The target was a helix-turn-helix protein from Paenibacillaceae.

Target sequence: MMSVVNERNLATIREVYRLSCEDVGALMGVSGRFVSYVEQGARNLPTYRADLLAKELALTHEKVTRLTEIYEMARSSERPAALFAGLI

Starting nanobody, numbered sequentially rather than by an antibody scheme: QVQLVESGGGLVQAGGSLRLSCAASGSISSINIMGWYRQAPGKERELVAAIASTRVIDYADSVKGRFTISRDNAKNTVYLQMNSLKPEDTAVYYCNFRGENSGSRRVTFDDYWGKGTPVTVSS

Computed backbone of the complex, before any changes:
């Protein structure tokens, strides 16, 4: 079973929620530097930590799918993601 | 690889209606966005409407209330119902497909375009 949060989507999730690496680190019980390293591909994201973040943000696979699409729609249309945030 | 086949353009009087269709085939990612852009002579290509696989929708302000985008996920086909057409809607309309790239390190989308279908709205 794939975790809802992973190395690929961590940065996207953080950016949509307008959180710093330090904020995300606090939610996962790690440093902001560790979060930054994961996003750069320099560290793996342990499943336990990914699951903590998903729990804290009440994320499901369905929500992350919608969030991913919203973020891409905002990026490609040059419209702020905040215009779509209520749809999650 | 994704191939897009557009249909439904043409010439119509102001106040009239047209329905555009675009069918996608090939390697269709489950996370994708389909939509329509348009380009009039001497202008930049602009978004008209987009609809995600989860059916989240974005419309350009200029078409809200007049155009309706929809999709049939079983057929991988997007539709644009264009009502109350105005001469300023005259453009070449391009189907767009953005599909999630499953092999990339970060979430990214690959971009595909149709050949375009001309729409002319006469006054």
């Amino acid at each position: 079973m794939m975790s809802v949060v992973n190395e690929r989507n961590l940065a996207t999730i953080r950016e949509v929620y307008r959180l710093s690496c330090e904020d995300v680190g606090a939610l996962m019980g790690v440093s902001g530097r560790f979060v930054s390293y994961v996003e750069q591909g320099a560290r793996n994201l342990p499943t336990y930590r990914a699951d903590l973040l998903a729990k804290e943000l009440a994320l499901t696979h369905e929500k992350v799918t919608r969030l991913t699409e919203i973020y891409e729609m905002a990026r490609s249309s040059e419209r702020p993601a905040a215009l779509f945030a209520g749809l999650i | 690889q994704v191939q897009l086949v557009e249909s439904g353009g043409g010439l119509v009087q102001a106040g009239g209606s047209l329905r555009l269709s675009c069918a996608a085939s090939g390697s269709i990612s489950s996370i994708n966005i389909m939509g329509w852009y348009r380009q009039a002579p001497g202008k930049e290509r602009e978004l008209v409407a987009a609809i995600a696989s989860t059916r989240v929708i974005d419309y350009a302000d200029s078409v809200k209330g007049r155009f309706t985008i929809s999709r049939d996920n079983a057929k991988n086909t997007v539709y644009l119902q264009m009502n109350s057409l105005k001469p300023e809607d005259t453009a070449v309309y391009y189907c767009n497909f953005r599909g999630e790239n499953s092999g990339s390190r970060r979430v990214t989308f690959d971009d595909y375009w149709g050949k375009g279908t001309p729409v002319t709205v006469s006054s």

None of these binders was made or assayed, and all structures and effects on binding are computed predictions.

## Mutant 1: CDR2

I57L+Y59F sharply reduced predicted binding relative to the starting design, the first reference. Binder Ile57 had only grazed target Met73, and Tyr59 target Arg79. The mutant could not be placed reliably on the target, which these marginal contacts did not explain.

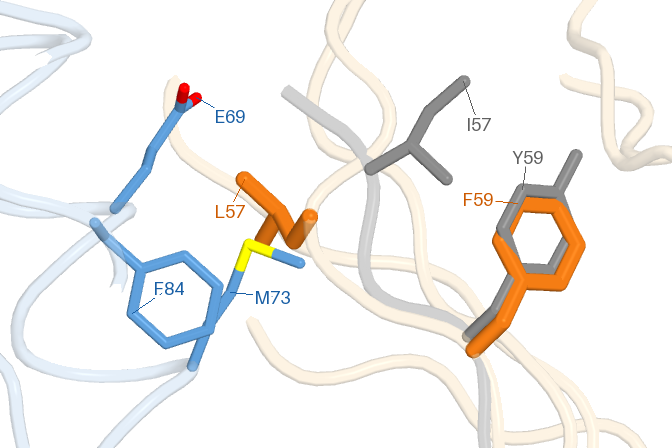
I57L+Y59F overlaid on the reference pose near target Glu69, Met73 and Phe84, with old side chains gray, new ones orange and target residues blue. These views use one predicted model apiece and draw its polar contacts as dashes; only those that persist from model to model count as bonds in the text.

## Mutant 2: CDR2 and CDR3

With T54E+S104F, predicted affinity fell steeply, and no dependable complex emerged. Binder Thr54 had lain against target Thr65 and Arg66 and hydrogen-bonded to Glu69, which a glutamate might repel. Phenylalanine at 104 lacked the hydroxyl through which serine had bonded to target Arg8.

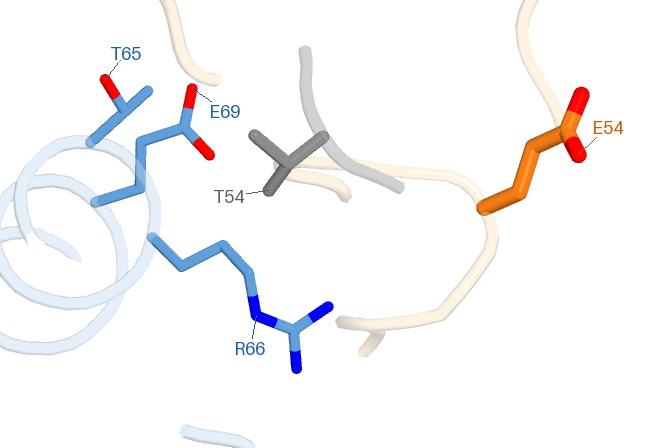
T54E overlaid on the reference pose near target Thr65, Arg66 and Glu69.

## Mutant 3: CDR2 and CDR3

D58N+R98S was computed to be strongly unfavorable, leaving the binding mode uncertain. Binder Asp58 had formed a salt bridge with target Arg79, and Arg98 with target Glu72. Both replacements were neutral, so lost charge pairing was a plausible cause.

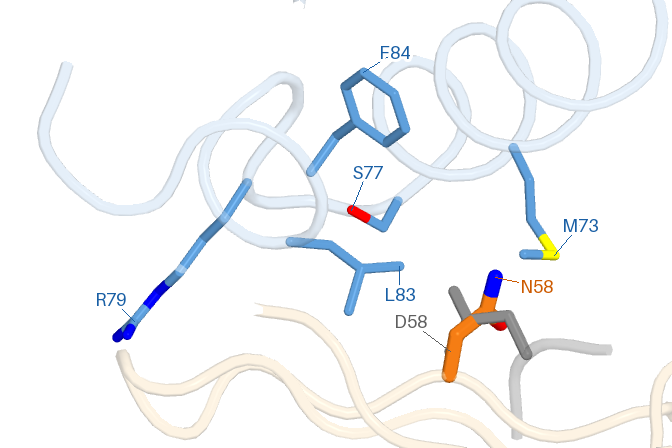
D58N near target Ser77, Arg79 and Phe84.

## Mutant 4: CDR2 and CDR3

Predicted affinity rose with D58A+R105V+F109Y, which became the reference. Binder Ala58 gave up the salt bridge to target Arg79 and lightly brushed Met73, Ser77 and Leu83. Val105 rested against target Gln40, whose backbone the arginine had hydrogen-bonded, while Tyr109 retained contact with target Glu72.

In the binder framework, Tyr37 gained a hydrogen bond to target Ser76, and Asp61 a backbone hydrogen bond to target Glu78 despite their like charges. Binder Glu100 lost its salt bridge to target Arg8. No single substitution could be credited, but the bridges from positions 58 and 100 appeared dispensable in this setting.

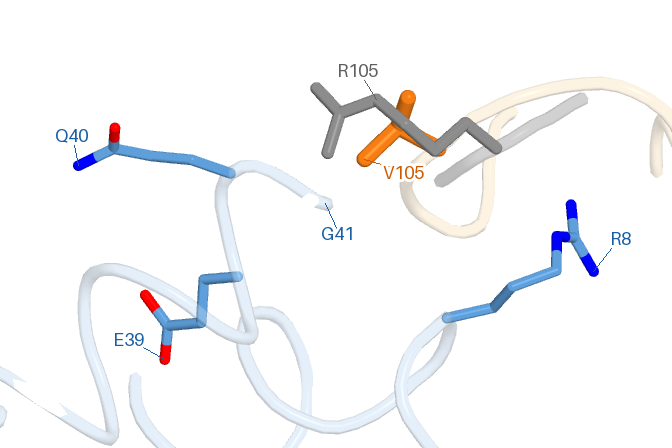
R105V near target Glu39, Gln40 and Gly41.

## Mutant 5: CDR3

V105I+R106Q lowered predicted affinity greatly and yielded no credible placement. Binder Arg106 had touched target Ala11, hydrogen-bonded to Thr12 and paired with Glu15. Glutamine's shorter reach and missing charge seemed a likelier cause than the added bulk of Ile105 beside target Gln40.

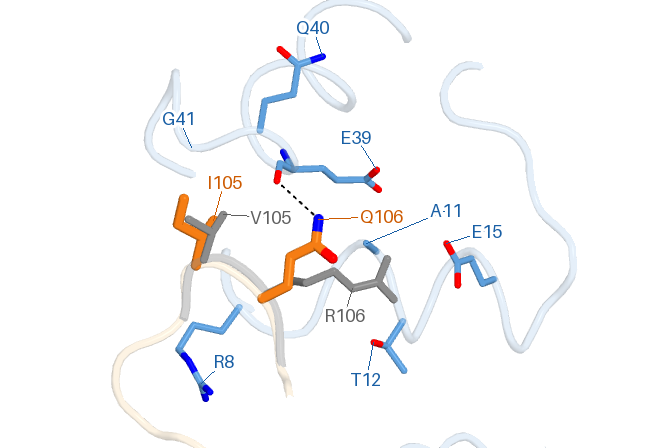
V105I+R106Q near target Ala11, Thr12, Glu15 and Gln40.

## Mutant 6: CDR2 and CDR3

Predicted binding was much reduced by A58G+S104G+Y109L, and the complex was unresolved. The binder lost the Ser104 hydroxyl directed at target Arg8 and the aromatic ring lying against target Glu72. The glycines may also have loosened the loops, although Ala58 itself had offered little contact.

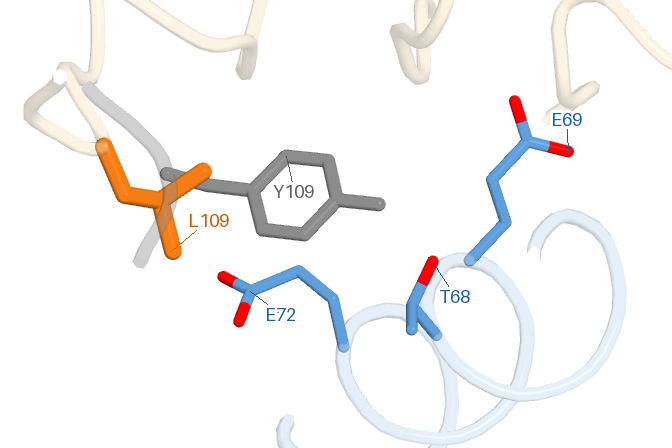
Y109L overlaid on the reference pose near target Thr68, Glu69 and Glu72.

## Mutant 7: CDR3

The glutamine pair R98Q+S104Q was computed to be highly unfavorable, with no settled orientation. Binder Gln98 could not reproduce the arginine's salt bridge to target Glu72. Gln104 remained polar but was perhaps too long to mimic serine's hydrogen bonding to target Arg8.

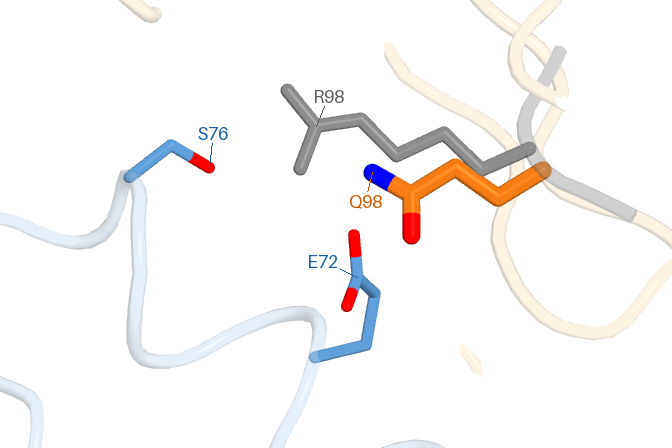
R98Q overlaid on the reference pose near target Glu72 and Ser76.

## Mutant 8: CDR2 and CDR3

A50Y+S53D+S104R caused a large fall in predicted affinity and could not be positioned with confidence. Binder Ser53 and Ser104 had hydrogen-bonded to target Glu69 and Arg8, respectively, and each replacement carried the same charge as that partner. Besides this probable repulsion, Tyr50 may have crowded target Met73, which alanine had just reached.

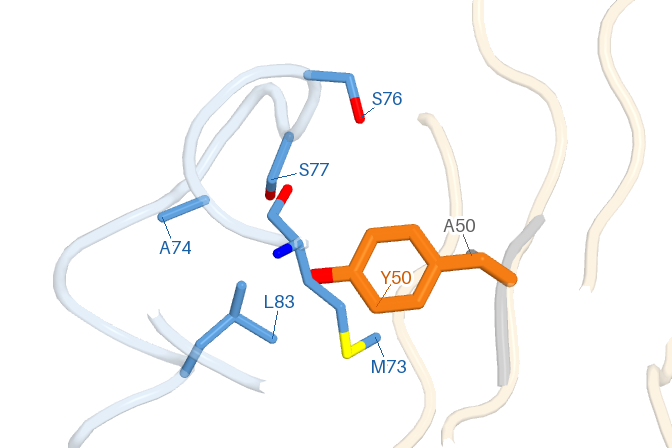
A50Y overlaid on the reference pose near target Met73, Ser76 and Ser77.

## Mutant 9: CDR2

A52S+A58D improved predicted binding and was adopted as the reference. Binder Ser52 preserved alanine's contact with target Glu69 and added a hydrogen bond, a small hydroxyl being a natural donor to a carboxylate. The restored Asp58 now hydrogen-bonded to target Ser77 and lay against Leu83, rather than returning to Arg79.

Elsewhere, binder Asn32 engaged target Glu69, and Glu100 recovered its bridge to target Arg8. Binder Ile31 withdrew from target Thr65 and Glu69, and Ser53 lost its backbone bond to the latter. Either new hydrogen bond at the substituted positions could have contributed to the gain.

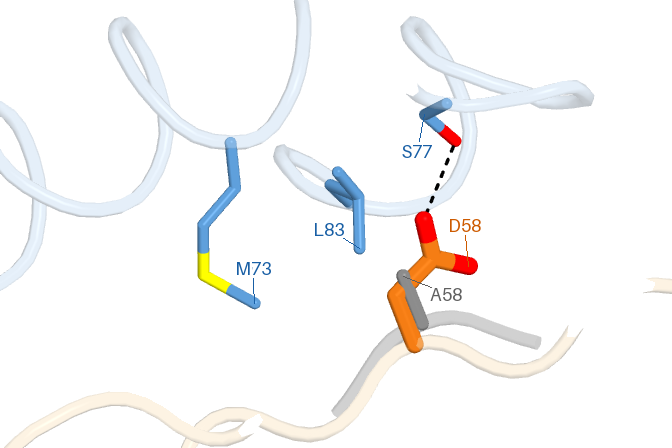
A58D near target Met73, Ser77 and Leu83.

## Mutant 10: CDR2 and CDR3

For A50P+S104N, predicted affinity dropped markedly. Binder Pro50 made fuller contact with target Met73 than alanine had, but Asn104 kept only the backbone hydrogen bond to target Arg8. Binder Asn32 also left target Glu69, and Tyr37 lost its packing against target Ser76. The missing side-chain bond, or backbone strain from proline, may have outweighed the added contact.

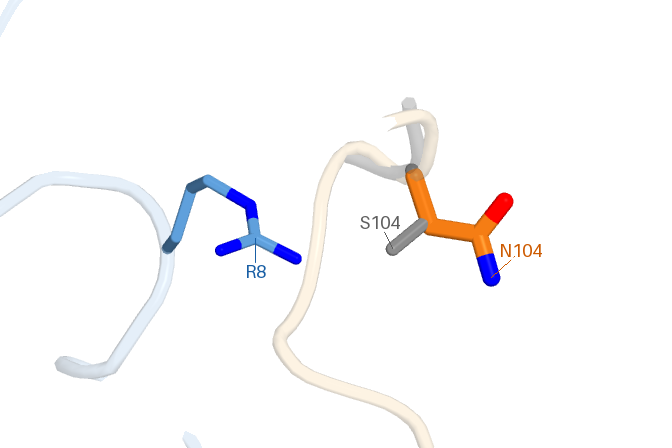
S104N beside target Arg8.

## Mutant 11: CDR3

E100T+V107Q+Y109N greatly reduced predicted binding. Binder Thr100 lay against target Thr68 and Glu69 instead of pairing with Arg8. Gln107 still touched that arginine but lacked valine's backbone-to-backbone hydrogen bond, and Asn109 held no stable contact where tyrosine had engaged target Thr68 and Glu72. Binder Asn101 and Ser104 lost their backbone bonds to target Arg8 as well, suggesting that the loop's grip had loosened as a whole.

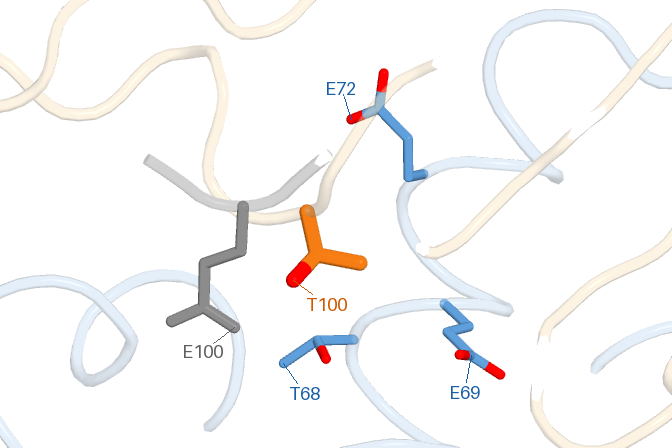
E100T near target Thr68, Glu69 and Glu72, with the reference binder overlaid on the new pose.

## Mutant 12: CDR2 and CDR3

The computed effect of V56Y+R106N was strongly unfavorable. Binder Tyr56 still covered target Ile70 and Met73, though no longer Arg66. Asn106 abandoned target Ala11, Thr12 and Glu15 and merely skimmed Glu7, Arg8 and Glu39. Binder Ser104 also lost its side-chain bond to target Arg8, and Val105 its contact with Gln40. Together with mutant 5, this suggested that position 106 needed a long, positive side chain.

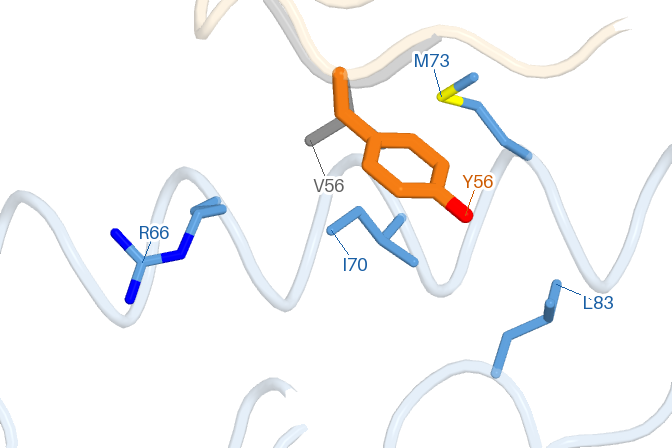
V56Y near target Arg66, Ile70 and Met73.

## Mutant 13: CDR2 and CDR3

Predicted affinity fell far below the reference with S52I+R98L, and the nanobody bound in a different modelled orientation. Binder Ile52 moved from target Glu69 to Ile70 and Met73, while Leu98 left target Glu72 for Lys63 and Arg66. Neither hydrocarbon side chain could bond to a carboxylate, which probably removed anchors of the earlier arrangement.

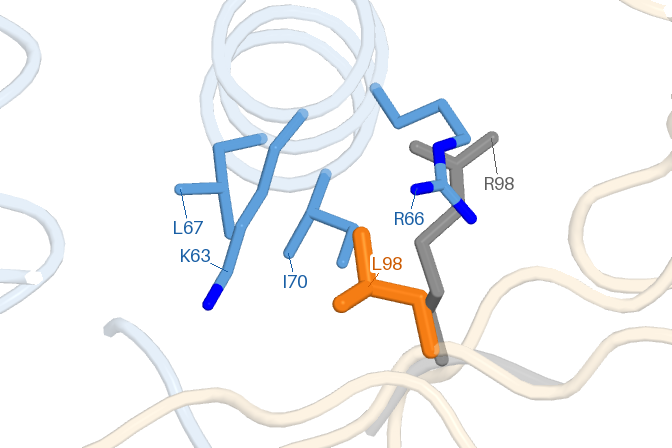
R98L near target Lys63, Arg66 and Ile70, with the reference binder overlaid on the new pose.

## Mutant 14: CDR2 and CDR3

I51T+E100H left predicted binding much reduced and the complex ill-defined. Histidine could not replace the salt bridge from binder Glu100 to target Arg8, but mutant 4 had managed without that bridge, so its loss was an incomplete explanation. Binder Ile51 had scarcely met target Met73, and any effect of threonine there may have come through loop structure.

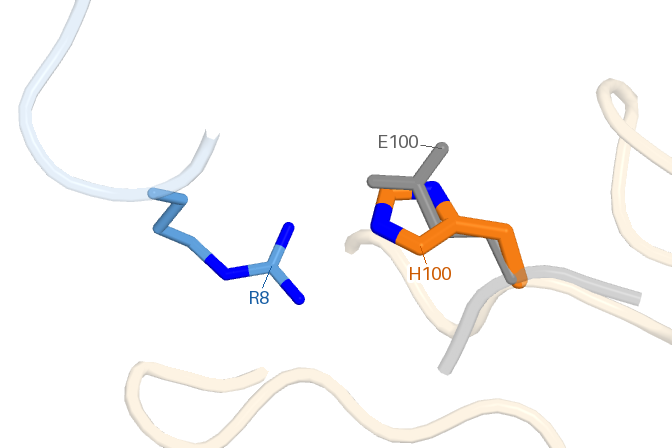
E100H overlaid on the reference pose beside target Arg8.

## Mutant 15: CDR3

S102P+Y109F was computed to be favorable and became the reference. Binder Pro102, like the serine, only grazed target Arg8, so any benefit may have come from stiffening the loop. Phe109 surrendered tyrosine's hydrogen bond to the backbone of target Thr68 but lay against both Thr68 and Glu72, suggesting that the ring mattered more than the hydroxyl.

Binder Arg98 gained a hydrogen bond to the backbone of target Glu72, and Ile31 and Thr54 settled against target Thr65 and Glu69, respectively. Binder Asn32 lost its contacts with target Glu69, and Tyr37 its packing against Ser76.

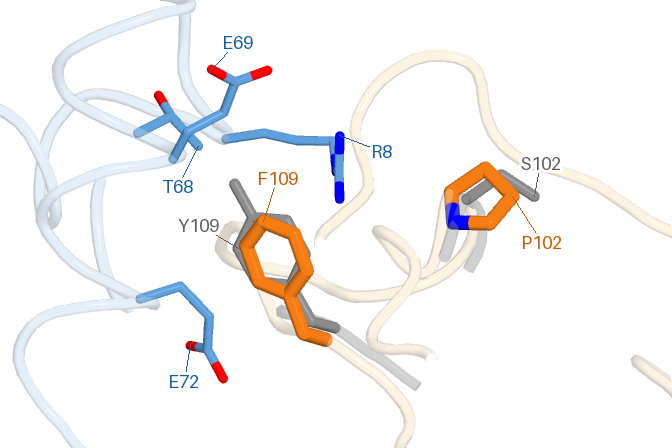
S102P+Y109F near target Arg8, Thr68 and Glu72.

## Mutant 16: CDR2 and CDR3

V56I+V107G brought a steep decline in predicted affinity, without a trustworthy complex. Binder Val107 had nestled against target Arg8 and Asn9 and bonded backbone to backbone with Arg8. Glycine removed that side chain and may have made the backbone too mobile. Ile56 was a milder change facing target Ile70 and Met73, though crowding could not be excluded.

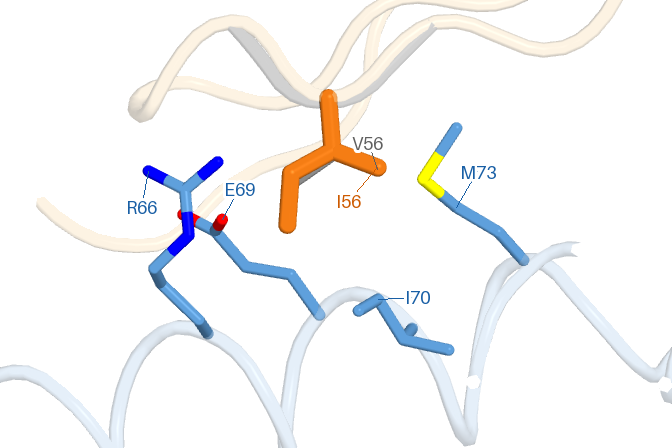
V56I overlaid on the reference pose near target Arg66, Ile70 and Met73.

## Mutant 17: CDR2

Predicted binding was severely reduced for S52Y+S53N, whose placement remained uncertain. Both binder serines had hydrogen-bonded to target Glu69. Tyrosine and asparagine can also donate hydrogen bonds, so the difficulty was more plausibly their size and geometry around this closely approached carboxylate.

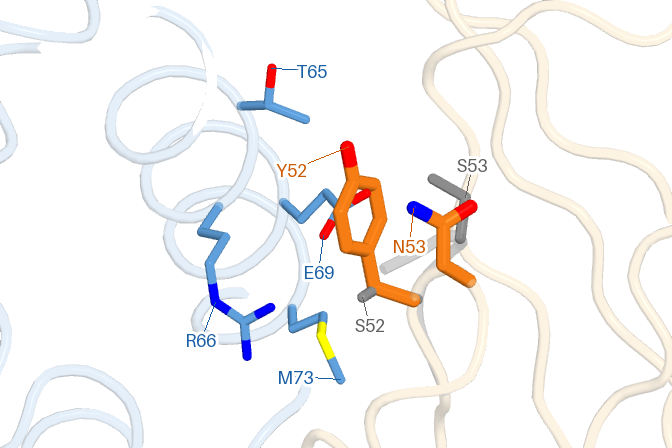
S52Y+S53N overlaid on the reference pose near target Thr65, Arg66, Glu69 and Met73.

## Mutant 18: CDR2 and CDR3

With S52A+E100L+V105R, predicted affinity fell substantially and no convincing binding mode was found. The binder gave up the Ser52 hydroxyl at target Glu69, the Glu100 charge at Arg8 and the Val105 side chain at Gln40. Ala52 and Arg105 had been tolerated in the starting design, which cast suspicion on Leu100 without isolating it.

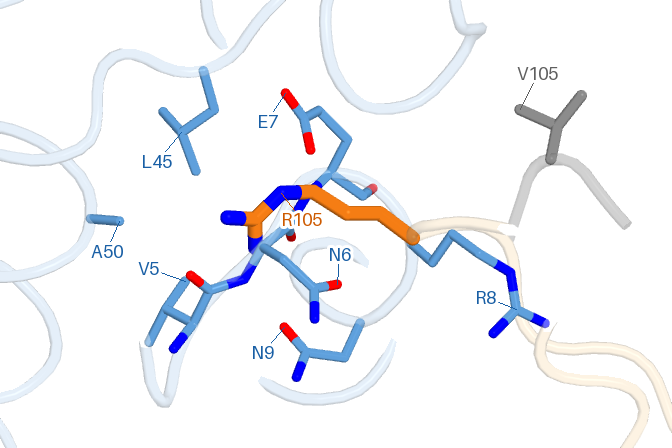
V105R overlaid on the reference pose near target Glu7, Arg8 and Asn9.

## Mutant 19: CDR1 and CDR2

I33V+T54N was computed to be very unfavorable. The shorter binder Val33 still reached target Glu69 and Met73 but not Glu72. Asn54 only brushed target Thr65, Arg66 and Glu69, forfeiting threonine's hydrogen bonds, and binder Val105 lost contact with target Gln40. Even these modest changes in shape seemed to disturb the fit along the target helix.

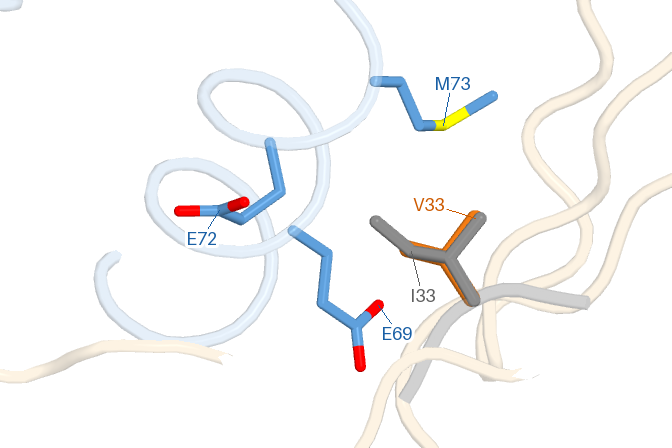
I33V near target Glu69, Glu72 and Met73.

## What the predictions favored

Mutant 15 was the best design overall, with a confidently modelled interface and far higher predicted affinity than the start. Positions 58 and 109 had reverted, leaving A52S+S102P+R105V as the net change.

Final sequence: QVQLVESGGGLVQAGGSLRLSCAASGSISSINIMGWYRQAPGKERELVAAISSTRVIDYADSVKGRFTISRDNAKNTVYLQMNSLKPEDTAVYYCNFRGENPGSVRVTFDDYWGKGTPVTVSS

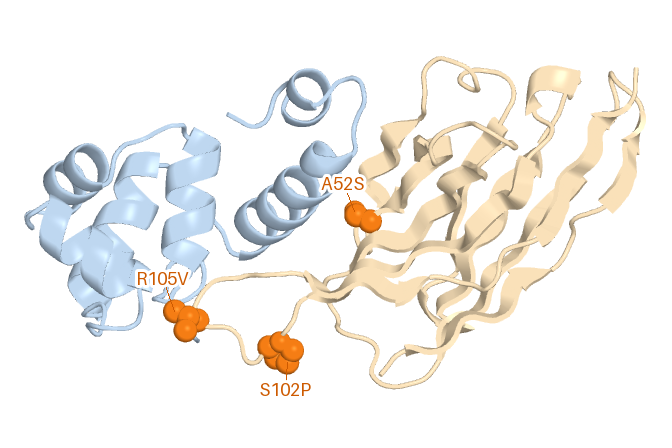
The final complex, with the target pale blue, the binder pale orange and side chains differing from the start as orange spheres.

Every mutant combined substitutions, so preferences at individual positions remained inferences. Along the target helix bearing Glu69 and Glu72, the predictions favored small hydroxyl side chains at binder positions 52, 53 and 54 around Glu69, and arginine at 98 paired with Glu72. They also favored binder Ile33 and Val56 against target Met73, and an aromatic ring at 109 over Thr68 and Glu72. Beyond these, binder Asp58 and Tyr37 hydrogen-bonded to target Ser77 and Ser76, and Asp61 paired with Arg79.

Around target Arg8, the favored binder offered Glu100 for charge pairing, Ser104 for its compact hydroxyl, and backbone hydrogen bonds from Asn101, Ser104 and Val107. Binder Arg106 reached target Glu15, while Pro102 and Val105, the latter beside target Gln40, each accompanied a predicted gain.

The predictions argued against bulky or acidic binder residues around target Glu69, against removing the positive charge at binder positions 98 or 106, and against replacing Ser104. Mutants that lost the ring at 109 or introduced glycine into the contact loops also fared poorly in the models.